The surface that the binder covers on this target, a DUF4348 domain-containing protein from Prevotellaceae, is a patch of strands and loops rich in isoleucine and tyrosine, with acidic side chains around it. The binder is a nanobody (VHH) of 119 residues.

Target sequence: MTGKTTFYDFFKKFASDSCFQRKHILFPLKIIYEGYDYEETDSILHISKSDWIYTNFNDSIIDGQKIMLKVDTMTHTVILKGYDSGIYMKYLFKTDKRSWILFQIDDYSN

Starting binder: QVQLVESGGGLVQAGGSLRLSCAASGITLSRYYMGWYRQAPGKERELVAGINSGDGSTYYADSVKGRFTISRDNAKNTVYLQMNSLKPEDTAVYYCAAGRTSIGIPLYWGQGTQVTVSS

In silico complex, binder last:
């Protein structure tokens, strides 16, 4: 009927609606940690739906950390960077049916 | 093999205190952001208190500021949550978690310990 939802319009709802957010994540969600730790822990984690922590991307402060958000509509990537911290995370989205789904997080944080 | 093991939960009267402990093995917890999360039935799991790797700076949710204190004992590889002036709304399963960042999804979770605050 209607065409595919634009990434921008999709992300506006994804950013602040916890039920919608959880429904548009590909579980188990792959998280890749690029900031390797000395302890040789796994750099790849898959998390279940029950372990997902709701994130309100409209907040300029998340869990006490001042955050700068950038939405890249060309690569369908949402980037969180810390102002005063080493936070650097990329949320990767792809098309799913007539909408979008979060399929991977790349975490470059220090 | 990484393990986080919580202890110290239980039933307590409103106004009372509990101290939760989280013993870590398989990681050096001072290299991780350590957090206490809680989840009440029908609610989202939420970060209650966190302690940064390295310098040990702390964060508290507004709902617990002044009542809860997170601390770390590096020699025992253990993180604590001292909970004072407990209220019925603090009733939840409390989880210890270890992450590489103060905001992402933690890498490791404990199994949780129940805290019940009766009025």
């Amino acid at each position: 009927m209607t065409g595919k939802t634009t990434f921008y319009d999709f992300f506006k709802k994804f950013a602040s609606d916890s039920c919608f957010q959880r429904k548009h994540i590909l579980f188990p969600l792959k998280i890749i940690y690029e900031g390797y730790d000395y302890e040789e822990t796994d750099s790849i984690l898959h998390i279940s739906k029950s372990d997902w922590i709701y994130t309100n991307f409209n907040d300029s402060i998340i869990d006490g950390q001042k955050i700068m958000l950038k939405v890249d509509t060309m690569t369908h990537t949402v980037i969180l960077k810390g102002y005063d911290s080493g936070i650097y995370m990329k949320y990767l989205f792809k098309t799913d049916k007539r909408s979008w789904i979060l399929f991977q997080i790349d975490d470059y944080s220090n | 093999q990484v393990q986080l093991v919580e202890s110290g939960g239980g039933l307590v009267q409103a106004g009372g205190s509990l101290r939760l402990s989280c013993a870590a093995s398989g990681i050096t917890l001072s290299r991780y952001y350590m957090g206490w999360y809680r989840q009440a039935p029908g609610k989202e799991r939420e970060l209650v208190a966190g302690i940064n790797s390295g310098d040990g700076s702390t964060y508290y949710a507004d709902s617990v500021k002044g009542r809860f204190t997170i601390s770390r004992d590096n020699a025992k590889n253990t993180v604590y949550l001292q909970m004072n002036s407990l209220k019925p709304e603090d009733t939840a399963v409390y989880y210890c978690a270890a992450g590489r960042t103060s905001i992402g999804i933690p890498l490791y979770w404990g199994q949780g310990t129940q805290v019940t605050v009766s009025s």

Residues are numbered sequentially along each chain, not by an antibody scheme. Every structure and outcome here is a computed prediction, and no binding has been measured.

At the start, the binder's CDR3 lays I103 against target I62, Q65, I67, I87 and M89, and I105 against target I31, I47, W52 and I53. Framework residues E44 and R45 form salt bridges with target R22 and D51.

How does G99Y+I103L+G104R+Y108W, all in CDR3, look for binding? Very promising: predicted binding improves greatly. Binder G104 only grazes target M89, whereas R104 lies along I53, I62 and D63, hydrogen bonds to the Y54 backbone and forms a salt bridge with D63. Arginine suits such a spot, with a greasy stem for the isoleucines and a positive tip for the aspartate. Binder W108 gains contact with target T41, L103 keeps I62 and I87, and position 99 still has no steady partner. Elsewhere, CDR1 engages target E40, while binder I105 loses W52, I53 and a backbone hydrogen bond to Y33. The arginine is a plausible contributor, but the substitutions are not tested separately. All four are carried forward as the running best.

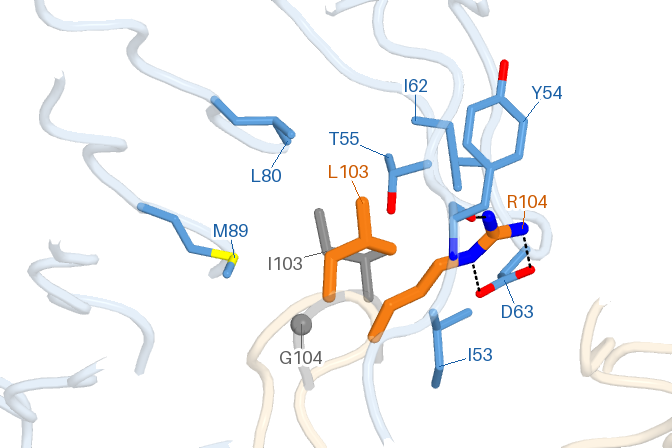
I103L and G104R near target I53, Y54, I62 and D63, with old side chains gray, new ones orange and target residues blue. Only one of the repeated predictions is pictured each time, with dashes for its possible hydrogen bonds; only those that persist from model to model count as bonds in the text.

How would you describe the impact of R100F, in CDR3, on binding? Strongly negative, most likely. Binder R100 rests against target Y38 and hydrogen bonds to T41; with phenylalanine, the binder cannot be placed with confidence. A ring can lie against a tyrosine but cannot donate that bond, so arginine's polar tip probably matters. The running best keeps R100.

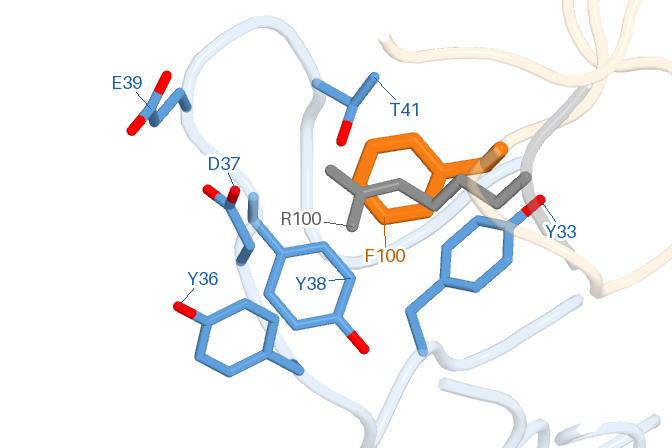
R100F laid onto the earlier design's pose, near target Y33, Y38 and T41.

What would you expect from P106V, also in CDR3? Expect stronger binding, probably. Binder P106 sits against target I53, while V106 only brushes L45 and I53. Binder I27 and Y32 also lose contacts with target E40, and R100 leaves Y38, so the contacts do not explain the gain. Perhaps valine frees the backbone from proline's ring while still favoring an extended shape. V106 joins the running best.

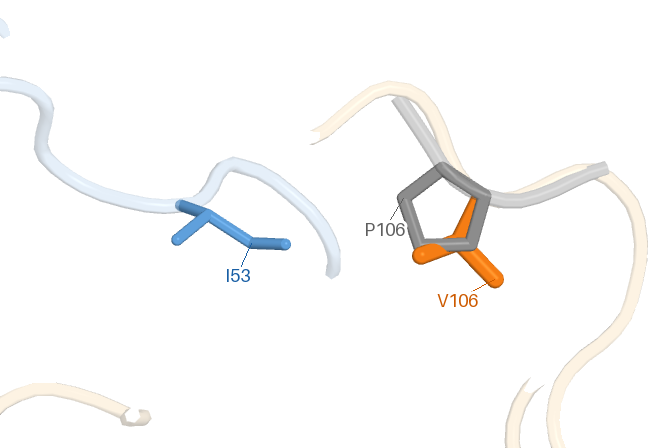
P106V beside target I53.

Is R100I+S102T+I105V+L107I likely to make the binder stickier? No, likely far less sticky. In the running best, CDR3 residue R100 touches target Y33 and bonds to the S109 backbone, S102 touches M89 and bonds to D107, I105 meets I31 and M89, and L107 meets Y33. The variant has no reliable placement and is dropped. Isoleucine cannot make the arginine's bond and valine has less reach than isoleucine, but no single substitution can be blamed.

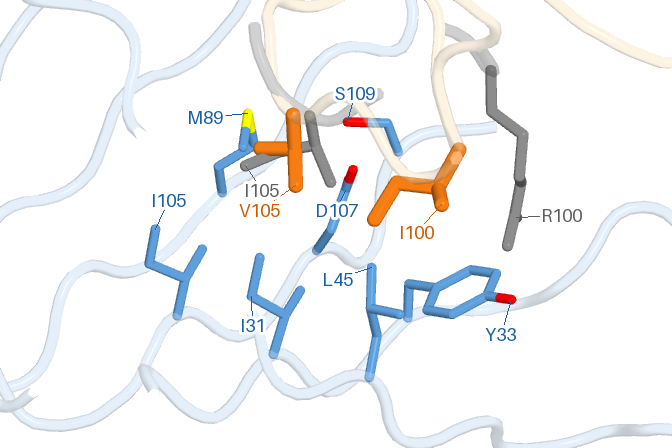
I105V and R100I among target I31, Y33, M89 and S109.

Is G56D+T101S+L103T+V106G an upgrade? No, it is predicted to be a severe downgrade, with no convincing bound arrangement. Binder G56, in CDR2, has no steady contact to lose. In CDR3, however, T101 nestles against target G86, I87, S109 and N110, and L103 against I62, I67 and I87. Serine and threonine offer those isoleucines less nonpolar surface, and glycine at 106 may loosen the loop. The running best stands.

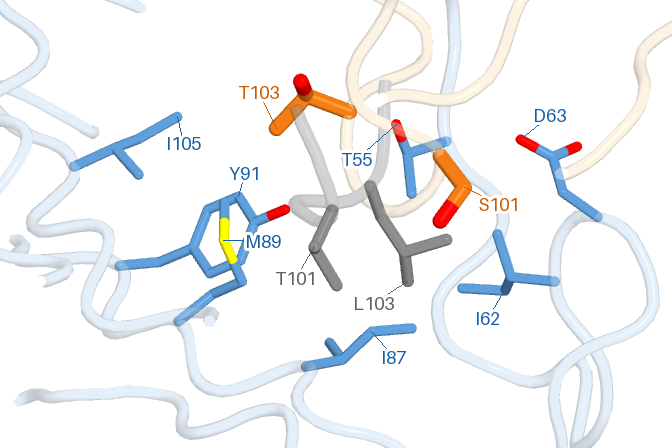
L103T and T101S near target I62, I87 and M89.

How does the CDR3 pair S102D+V106L look for binding? Poor: predicted binding deteriorates sharply, and the binder's position becomes uncertain. Binder S102 hydrogen bonds to target D107, so an aspartate there could replace attraction with repulsion. Leucine also adds bulk where V106 just skims target L45 and I53. Either may contribute, and neither is kept.

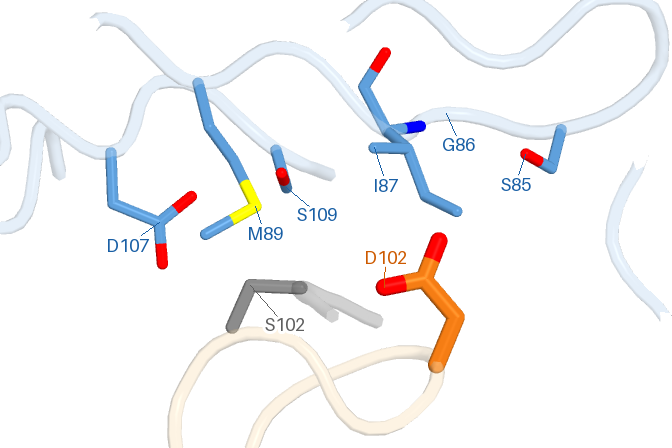
S102D laid onto the earlier design's pose, near target M89, D107 and S109.

What is the impact of T101L+S102H+I105M+L107V on binding? Very negative, most likely, and no dependable complex emerges. Leucine removes the hydroxyl of binder T101, a residue that bonds to the target's N110 backbone, and histidine puts a ring where little S102 meets M89 and D107. The other substitutions reshape CDR3's contacts with target I31, M89 and Y33. The causes cannot be separated, and the variant is set aside.

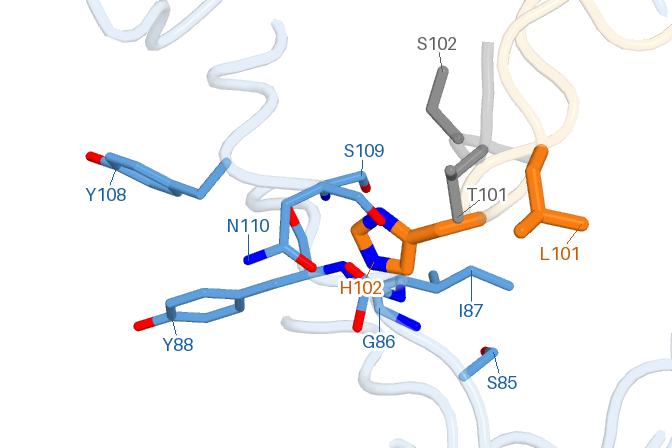
S102H and T101L laid onto the earlier design's pose, near target G86, I87, S109 and N110.

What would you expect if S102M+V106F were applied to CDR3? Expect much weaker binding, in all likelihood. The model finds no trustworthy fit. Methionine cannot reproduce binder S102's bond to target D107, and phenylalanine is far bulkier than the valine near L45 and I53. Crowding is a possible explanation, and the running best is unchanged.

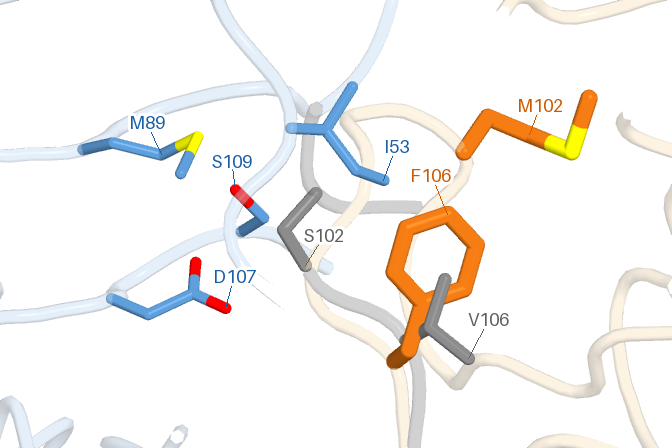
S102M and V106F laid onto the earlier design's pose, near target I53, M89 and D107.

Is Y59H+R100K+L103M+V106M likely to make the binder stickier? No, likely much less sticky, with the docking left unresolved. Histidine shrinks the CDR2 ring that covers target D63 and G64. In CDR3, lysine keeps the charge of R100 but lacks its flat, hydrogen-bonding head, and flexible methionines replace the branched side chains near target I62, I67, I87 and I53. Chemically mild swaps may add up, and these are discarded.

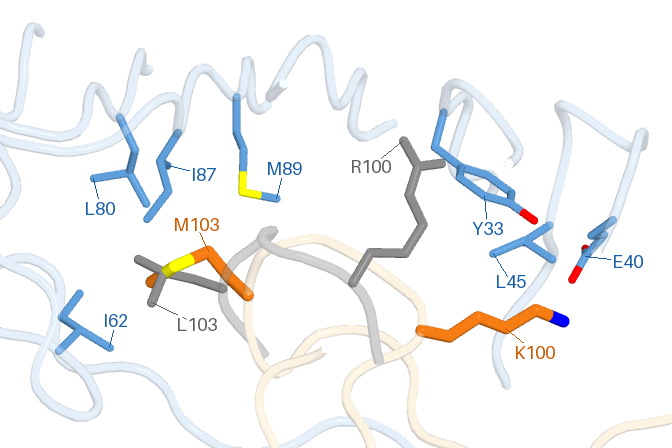
L103M and R100K among target Y33, I62, I87 and M89.

Is S102L+L103I+I105L+V106P, all within CDR3, an upgrade? No, a large downgrade in predicted binding. Binder L102 touches target I87 in place of serine's contacts with M89 and D107. Binder I103 trades I67 for Q65 and M89, L105 adds the target's own I105, and P106 only grazes I53. Neighboring binder T101 loses G86 and its bond to N110. Lost hydrogen bonds may outweigh the new greasy contacts, and the proline reverses an earlier gain. None of this is retained.

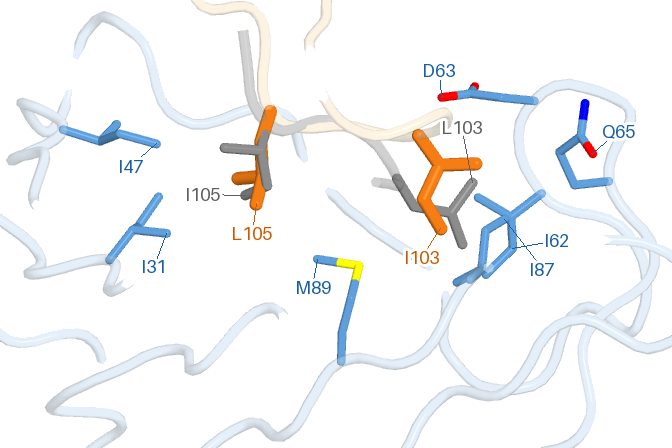
L103I and I105L near target I31, I62, Q65, I87 and M89.

How does I105D alone look for binding? Very poor: modelled binding falls steeply. This CDR3 isoleucine lies against target I31 and M89. The aspartate still touches I31 and adds Y33, but loses M89 and comes close to the like charge of target D107. Binder T101 also slips off G86 and I87, and new CDR1 contacts with Y38 and E40 do not compensate. A negative charge in a greasy site beside another acid is the likely cost, so I105 stays.

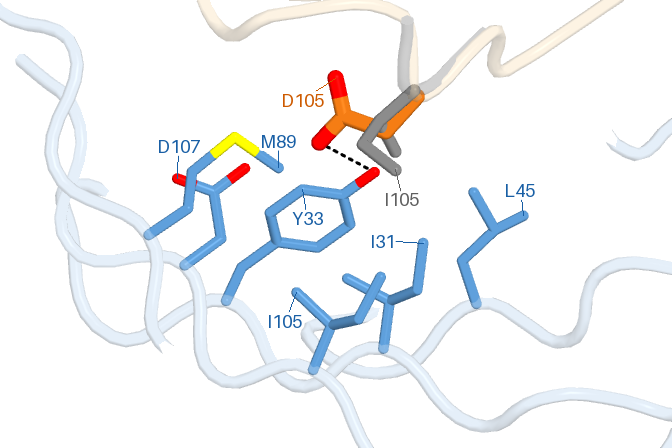
I105D among target I31, Y33, M89 and D107.

How would you describe the impact of L103I+R104Y, in CDR3? Heavily negative, most likely, with no settled binding mode. Tyrosine cannot form binder R104's salt bridge to target D63, and it may miss the Y54 backbone too. The starting design docks with isoleucine at 103, which makes the lost arginine the stronger suspect, though it is not isolated. The pair is rejected.

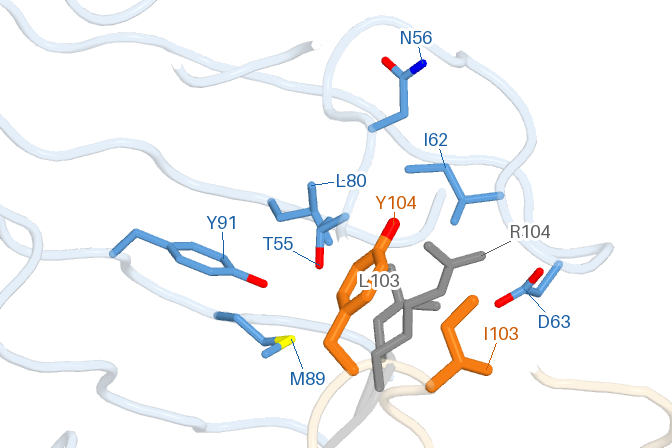
R104Y and L103I near target T55, I62, D63 and M89.

What would you expect from Y59G+R100K+S102V+R104L? Expect far weaker binding, probably; the complex is too uncertain to read new contacts from. Glycine strips away the CDR2 ring over target D63 and G64, while leucine removes CDR3's salt bridge to that same aspartate. Valine cannot bond to target D107, and lysine may not match R100 at Y33 and S109. Any of these could hurt, and the running best holds.

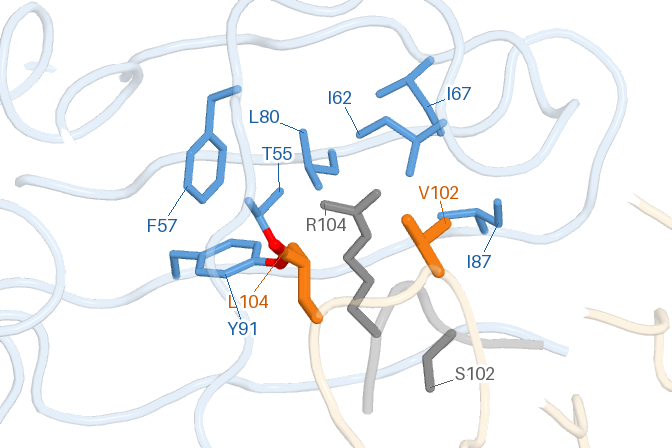
R104L and S102V near target I62, I67 and I87.

Is the CDR3 pair T101S+S102Y likely to make the binder stickier? No, likely a great deal less sticky. Binder S101 picks up a hydrogen bond to target D107 but gives up threonine's contacts with G86, I87, S109 and N110. Binder Y102 leaves M89 and D107 for Q65, S85 and I87. Since D107 still has a partner, poorer packing at 101 or bulk at 102 seems the likelier cause. The variant is not kept.

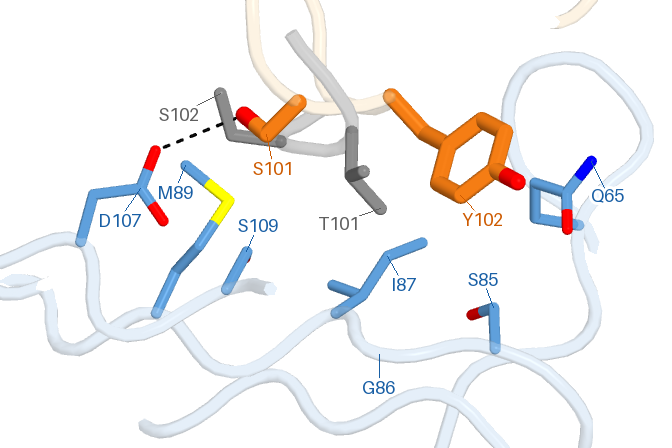
S102Y and T101S among target Q65, S85, I87 and D107.

Is S102N+L107E, again in CDR3, an upgrade? Yes, a predicted upgrade. Binder L107 merely rests on target Y33, whereas E107 keeps that contact, adds a hydrogen bond to it and reaches L45. Glutamate can suit a tyrosine, meeting the ring with its stem and the hydroxyl with its tip. Binder N102 moves to target Q65, and T101 takes over the bond to D107 while releasing G86 and N110. In CDR1, I27 and Y32 regain target E40. The credit cannot be divided, and both substitutions enter the running best.

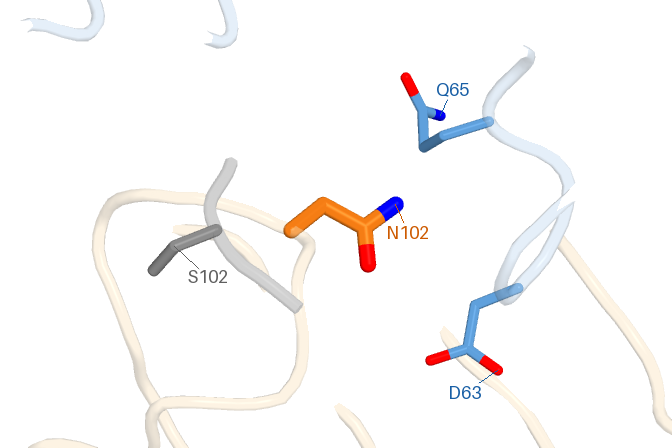
S102N near target D63 and Q65, with the old binder laid onto the new pose.

How does R100E+T101K look for binding? Poor: predicted binding drops drastically, and no pose is credible. Binder R100 now lies against target Y33 and Y38 and bonds to T41 and the D42 backbone, so glutamate reverses a charge beside an acidic loop. Long lysine may also fit badly where compact T101 meets target I87, M89, S109 and D107. These CDR3 substitutions are left out.

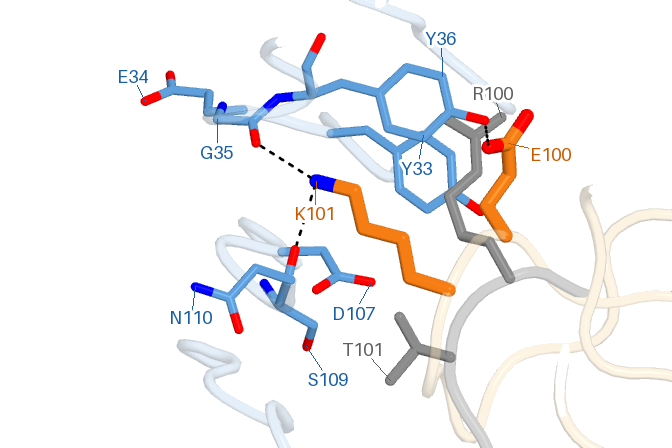
T101K and R100E near target Y33, Y36, D107 and S109.

The best design overall therefore carries G99Y+S102N+I103L+G104R+P106V+L107E+Y108W. It has a confidently modelled interface and is predicted to bind far better than the start.

Final binder: QVQLVESGGGLVQAGGSLRLSCAASGITLSRYYMGWYRQAPGKERELVAGINSGDGSTYYADSVKGRFTISRDNAKNTVYLQMNSLKPEDTAVYYCAAYRTNLRIVEWWGQGTQVTVSS

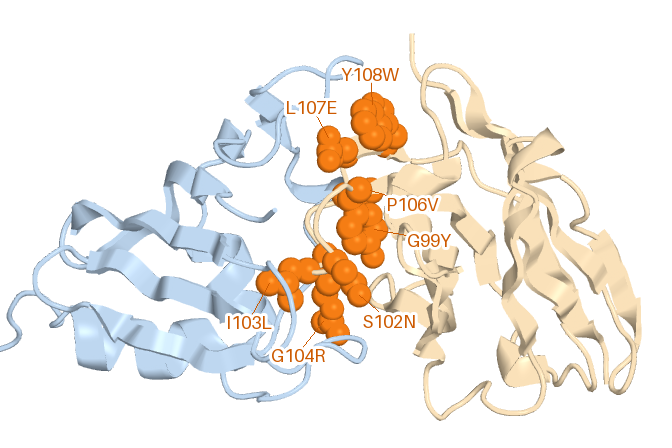
The whole final complex, with the target pale blue, the binder pale orange and side chains that differ from the start as orange spheres.

What does this target want? The predictions favor a CDR3 that fills the hydrophobic patch and bonds to its polar rim. That means branched nonpolar side chains at binder 103, against target I62, I67 and L80, and at 105, against I31 and W52. It means arginine at 100 for Y33, Y38 and T41, and at 104 for D63 and the Y54 backbone. Compact T101 serves I87, M89 and D107, valine outperforms proline at 106, and N102 with E107 is favored as a pair. Around this core, binder CDR1 holds target E40, Y59 covers D63 and G64, and framework E44 pairs with R22.

The clearest things to avoid, each tested alone, are phenylalanine at binder 100 and aspartate at 105. With less certainty, because they appear only in combinations, the predictions also disfavor other replacements for either arginine or for T101, and bulky side chains at 102 or 106.